Side-chain swaps in a minibinder against a Mobiluncus excisionase-family domain

The target is a DNA-binding domain of the excisionase family, from Mobiluncus. The site spans a helical face and the strands beside it, and a minibinder of 74 residues meets it with its second and third helices. The structures and binding effects described here all come from prediction, and none has been measured.

Target sequence: MGEVLSPKQAAKLLKVTTGTIYRWISEGKLAYTRLPSGYYRIPASEISRILTPTPATENTSAEVVDDVETESDNAVFPPELF

Starting binder: SPNFDFARDAAVIKRIDDPMAREMMQDNYDDAREYGVEATAKDFPYIYKMLKDLLKNKPDILKDVEAINEAYLQ

The predicted pose of the binder on its target:
């Protein structure tokens, strides 16, 4: 069994809110498991899948995960990352 | 946002006895404190839909969570 993360841990790694993680789960965009107590856990492989780099031909209009914290209608991916 | 009240949120969270609902609310609270209310506003309605199911047998708590959702919408 691979590593699992809480929704908060996954959100931190992906630079999104925890609510975004729950939204992606509810929309079927993110794989998850549930503990017997009902808590959500995210396989670490899902994080790796989402963070897989786009090859060297980066462009700002490339299709990205729809629910990333880019609230812009332009779907620009300007990283205020770190 | 001037309409958002962290102290009210914290008080509501302490009254949630369902562990999953409490975790979801606490995580949203922590995110709003760390990243700002606007960062959590767009996703809270999705959390609220899940909370309605989790808290359907606790109408007093659900009413308070609904007020939090409404504060986000303003």

The helical part of the target's site presents K8, T18, G19, T20, Y22, R23, S26 and E27, with T17 in an adjoining loop, while the strands supply R34, G38, Y39 and Y40. The binder's helix 2 runs from those strands across to target K8 and T18, and its helix 3 lies over target G19, Y22 and R23. Each step makes one or more swaps in the template, meaning the best binder so far, and is judged against it.

1. D31L replaces a helix 2 aspartate that hydrogen-bonds to both the side chain and the backbone of target T18. Predicted affinity is lower, and the starting design remains the template. The model cannot place the variant with confidence. Leucine has no way to accept those hydrogen bonds, so the swap probably removes a polar anchor.

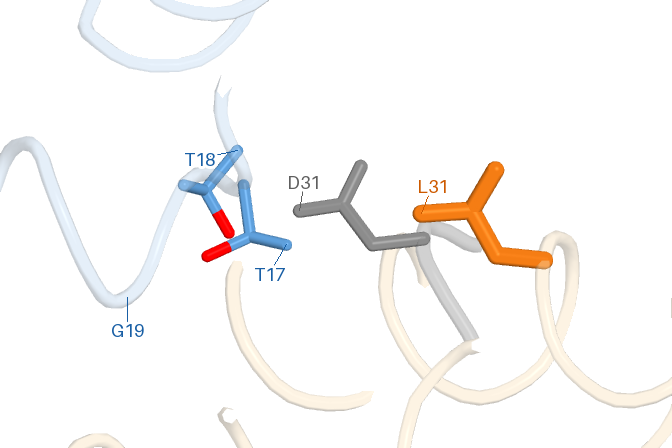
D31L beside target T17, T18 and G19, with the old side chain in gray, the new one in orange and target residues in blue. Here and below, any dashes link polar atoms that lie close in one sampled model; only those that persist from model to model count as bonds in the text.

2. M20I and E34L come together on helix 2, where the methionine lies against target G38, Y39 and Y40 and the glutamate only grazes target K12. Predicted affinity hardly moves, so neither is kept. I20 reaches only target G38, and L34 has no lasting partner. Unless the swaps offset each other, methionine's broader packing seems to be worth little.

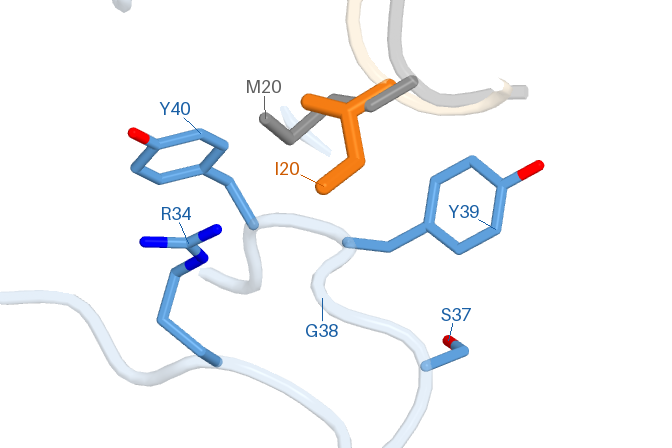
M20I with target R34, G38, Y39 and Y40.

3. M20Q puts an amide in place of the same methionine over target G38, Y39 and Y40. By the model this design is more likely to bind, and it becomes the template. Q20 rests on target Y40 and hydrogen-bonds to its backbone, while binder P19 gains contact with target Y39. A strand with an available backbone group may suit a long polar side chain better than a purely hydrophobic one.

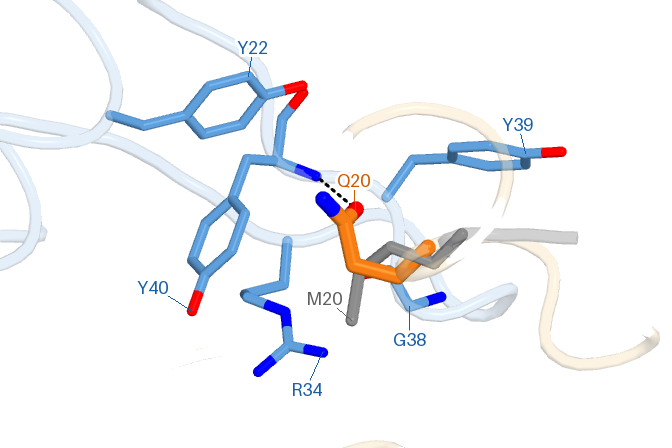
M20Q among target Y22, R34, G38, Y39 and Y40.

4. D31N alters the aspartate that touches target T17 and hydrogen-bonds to T18, and Y46F removes the hydroxyl from a helix 3 tyrosine lying on target R23. Predicted affinity is much lower, and both are dropped. No reliable pose emerges. Losing the carboxylate is a plausible cause, since negative charge suits the backbone amides at the start of a helix, but the two swaps are not separated.

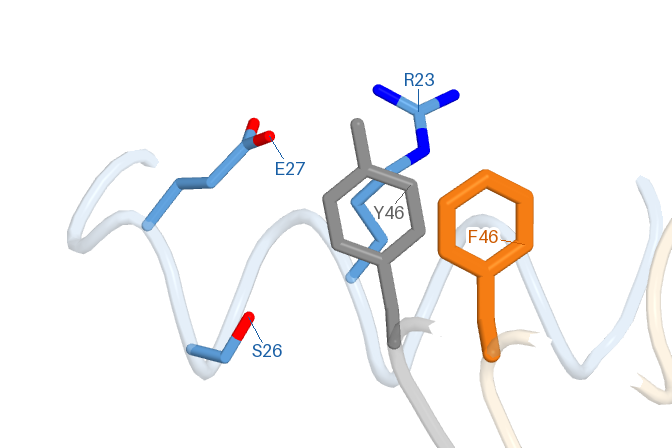
Y46F near target R23, S26 and E27.

5. P19E changes a proline early in helix 2 that sits against target Y39. The model finds binding about equally likely, so the proline stays. E19 keeps that contact, while binder Q20 trades its hydrogen bond to the target Y40 backbone for one to target R34. This corner seems to accept more than one arrangement.

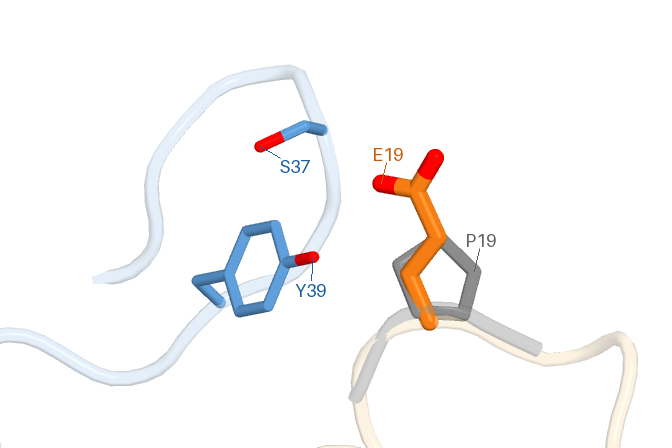
P19E next to target S37 and Y39.

6. E23D shortens a helix 2 glutamate that lies on target Y39 and forms a salt bridge with target R41, while Y46D replaces the ring over target R23. The pair gives lower predicted affinity and is set aside. D23 keeps the packing but loses the bridge. D46 pairs with target R23 but also comes close to the like-charged target E27, and binder I47 loses target Y22. Any of these costs might outweigh the new ion pair.

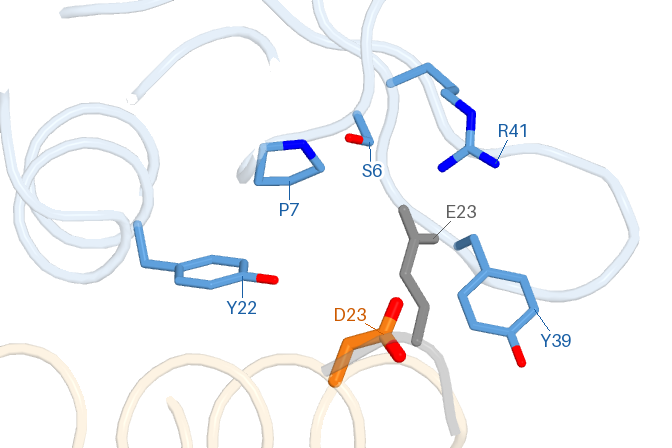
E23D with target P7, Y22, Y39 and R41.

7. D27E adds a methylene to a helix 2 aspartate that touches target T18 and hydrogen-bonds to target Y22. The variant is far less likely to bind, by the model, and the template stands. Its position on the target is too uncertain to read contacts from. Since the charge is unchanged, side-chain length is the likely problem.

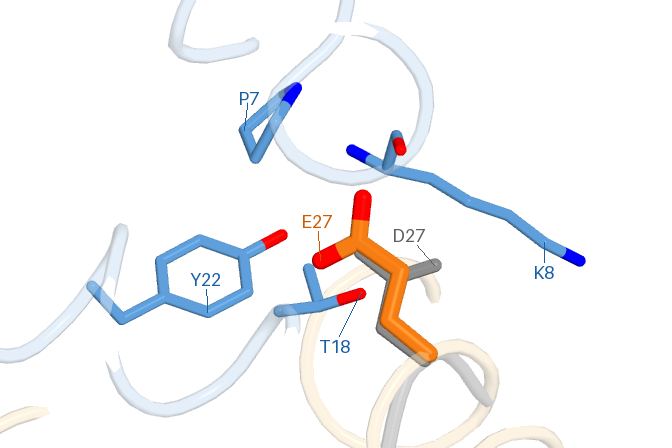
D27E, with the variant laid onto the earlier design's pose, near target K8, T18 and Y22.

8. D27N keeps the size of that aspartate, against target T18 and Y22, but removes its charge. Predicted affinity is lower, so D27 is retained. N27 makes the same packing contact and hydrogen bond, which leaves the loss unexplained by contacts alone. Weaker attraction to nearby target K8 is one possibility.

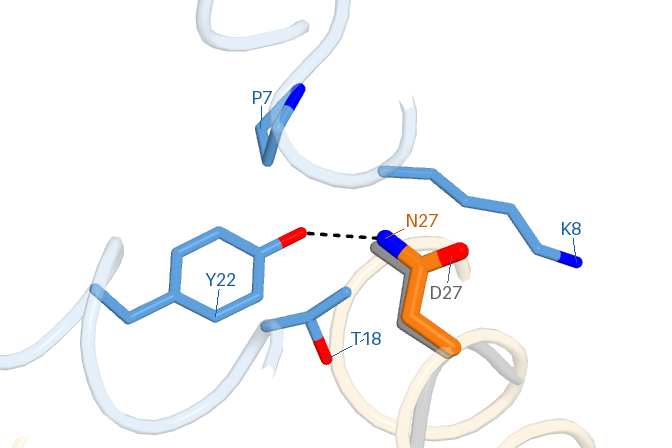
D27N, with the old binder laid onto the new pose, near target K8, T18 and Y22.

9. M24V shortens a helix 2 methionine resting on target Y22, and D27W puts an indole where aspartate meets target T18 and Y22. The result is a much lower predicted affinity, and neither swap goes forward. The model finds no convincing placement. Tryptophan probably fits badly where even glutamate is unwelcome, though valine may share the blame.

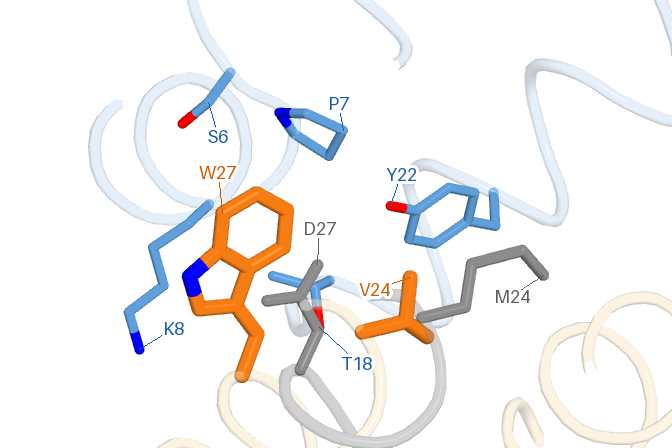
D27W and M24V with target P7, K8, T18 and Y22.

10. L54E changes a helix 3 leucine that has no consistent contact with the target. Predicted affinity is higher, making this the template. E54 forms a salt bridge with target R34, and binder Q20 picks up target G38. The gain likely comes from giving an arginine at the rim of the site an acidic partner.

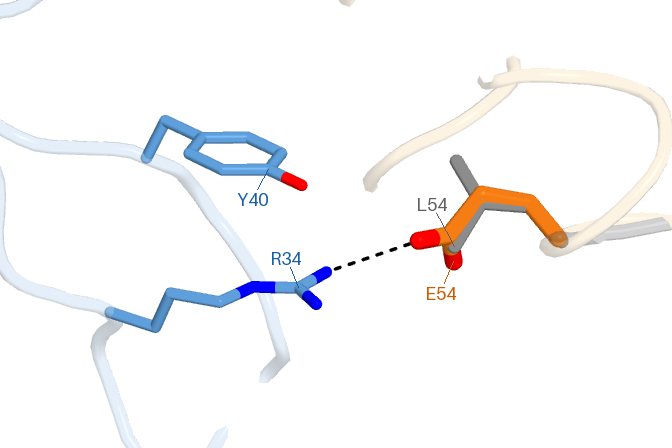
L54E, with the old binder laid onto the new pose, beside target R34 and Y40.

11. A41K and E54D both fall on helix 3, the first at an alanine without a steady target partner and the second at the glutamate paired with target R34. The model makes this variant more likely to bind, and both swaps enter the template. D54 keeps the bridge, while K41 engages nothing persistently. Binder M24, Y35 and Y46 gain contacts with target Y40, T17 and S26, respectively, but binder Q20 lets go of target Y40 and binder D31 loses its bond to the target T18 side chain. The interface appears to resettle, and neither swap can be credited alone.

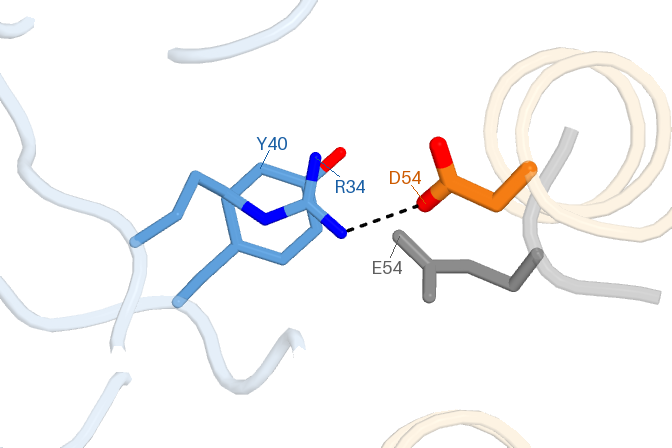
E54D, with the old binder laid onto the new pose, beside target R34 and Y40.

12. Y46Q and I47W change neighbours on helix 3, a tyrosine spanning target R23, S26 and E27 and an isoleucine on target Y22. With predicted affinity about level, the template is unchanged. Q46 touches only target R23, and W47 stays on target Y22. Binder M24 loses target Y40, and binder D27 loses a salt bridge to target K8. These positions seem fairly tolerant, although the larger ring could be compensating for losses elsewhere.

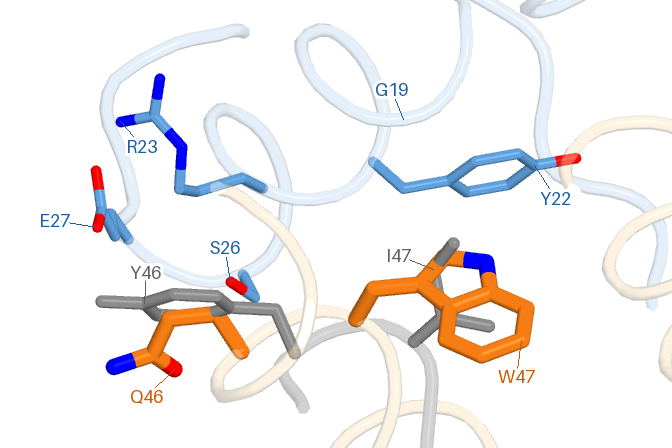
Y46Q and I47W against target G19, Y22, R23, S26 and E27.

13. E23F puts an aromatic ring in place of the glutamate that contacts target Y39 and pairs with target R41. Binding is less likely by the model, and the swap is discarded. F23 lies on target Y39 without the salt bridge, and the binder shifts, its Q20 regaining target Y40 as its M24 loses that residue. The rigid ring may be hard to accommodate in the earlier pose.

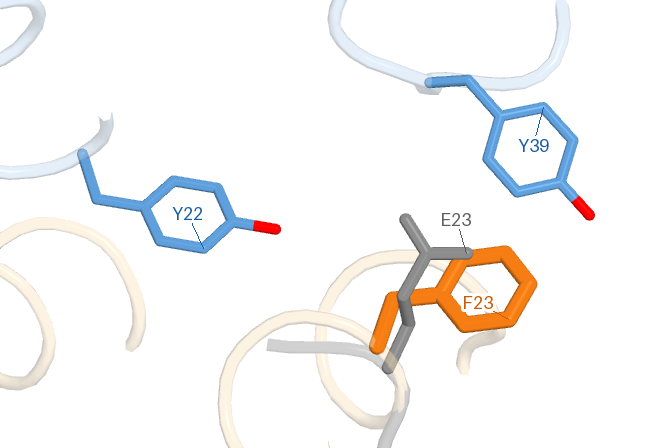
E23F, with the old binder laid onto the new pose, near target Y22 and Y39.

14. E23L replaces that same glutamate at target Y39 and R41, and D54E lengthens the acid facing target R34. Together they give higher predicted affinity and a new template. L23 sits on target Y39, and E54 keeps its bridge. Binder Q20 touches target Y40 again, binder M24 leaves it, and binder D43 gains a hydrogen bond to target T20. The bridge to target R41 thus looks dispensable, and leucine may fit the tyrosine well, but its share of the gain is not isolated.

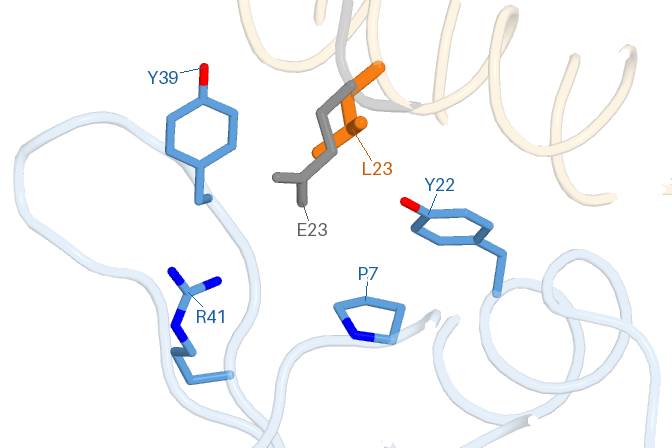
E23L with target P7, Y22, Y39 and R41.

15. L73K changes a helix 4 leucine that makes no regular target contact. Predicted affinity is essentially unchanged, and the swap is not adopted. K73 is also clear of the target, which probably explains the indifference. Binder D43 loses a hydrogen bond to target T20 at no evident cost.

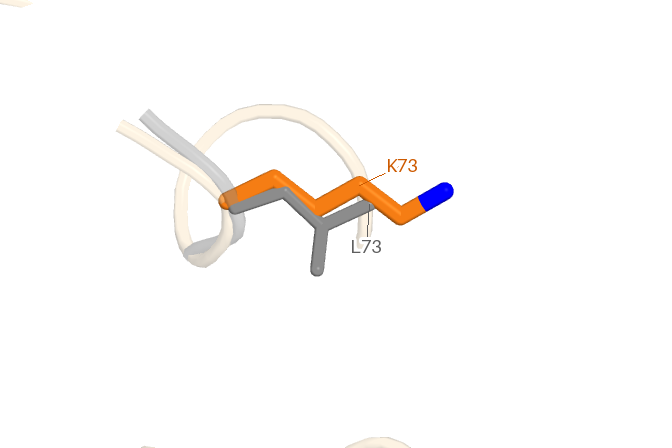
L73K, with the old binder laid onto the new pose and no target residue near enough to draw.

16. K58S shortens a lysine in a binder loop, with no stable contact across the interface. By the model, binding is neither more nor less likely, so K58 stays. Serine finds no partner either, suggesting that this side chain matters little for recognition.

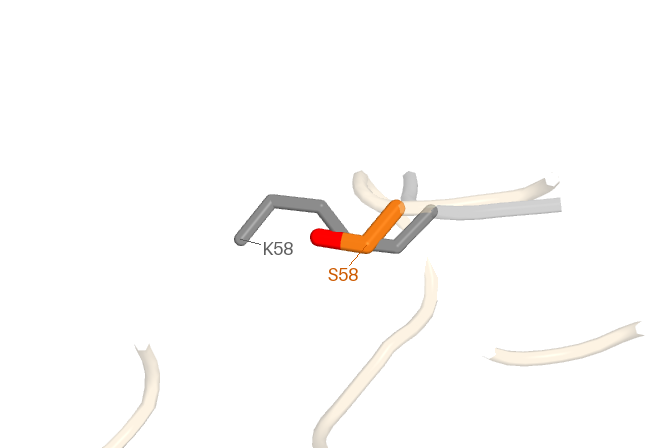
K58S, with no target residue close enough to appear.

17. D43Q replaces a helix 3 aspartate that hydrogen-bonds to target T17 and T20, touches target G19 and pairs with target R23. Predicted affinity comes out about the same, and the template keeps D43. Q43 retains only the contacts with target T17 and G19, but binder K42 is no longer close to the like-charged target R23. That relief may offset the losses, or those polar contacts may contribute less than they appear to.

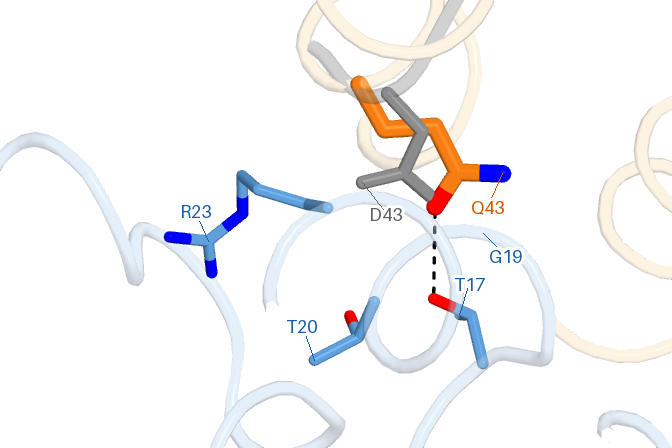
D43Q among target T17, G19, T20 and R23.

18. L23W enlarges the leucine resting on target Y39. The variant has lower predicted affinity, and leucine stays. W23 still lies on that tyrosine, so the contacts give no clear reason. Taken with phenylalanine, it suggests that bulky aromatics fit this position poorly.

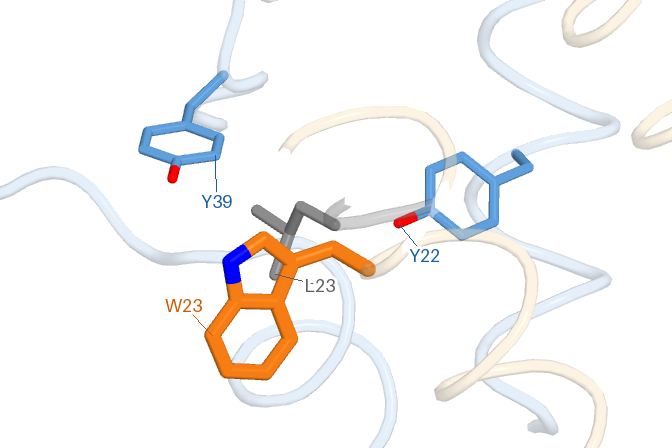
L23W beside target Y22 and Y39.

The best design is the template from step 14. It carries M20Q, E23L, A41K and L54E, its modelled interface is confident, and it is far more likely to bind than the start, by the model.

Final binder: SPNFDFARDAAVIKRIDDPQARLMMQDNYDDAREYGVEATKKDFPYIYKMLKDELKNKPDILKDVEAINEAYLQ

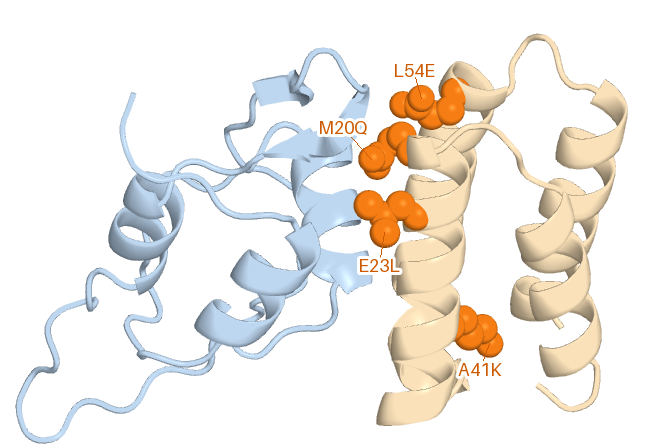
The whole final complex, with the target in pale blue, the binder in pale orange and side chains that differ from the start as orange spheres.

Against this target, the predictions favor two short acids on binder helix 2. D27 hydrogen-bonds to target Y22 and, along with binder D30, pairs with target K8, and both its length and its charge appear to matter. D31 accepts hydrogen bonds from the backbone of target T18 and G19. Toward the strands, the predictions favor glutamine at binder position 20 over target G38 to Y40, and an acid at position 54 for target R34, with no clean choice between aspartate and glutamate. Leucine at binder position 23, on target Y39, and lysine at 41 belong to the best design, though each arrives with another swap.

Binder M24, I47 and M50 cover target Y22, and binder Y46 lies across target R23, S26 and E27. The model allows some latitude at binder positions 19 and 43, at 46 and 47 changed together, and at the outlying 58 and 73. It argues against lengthening or neutralizing binder D27, removing the carboxylate of D31, and placing large aromatics at position 23. More tentatively, it also disfavors an acid at binder position 46, where reaching target R23 means approaching target E27 as well.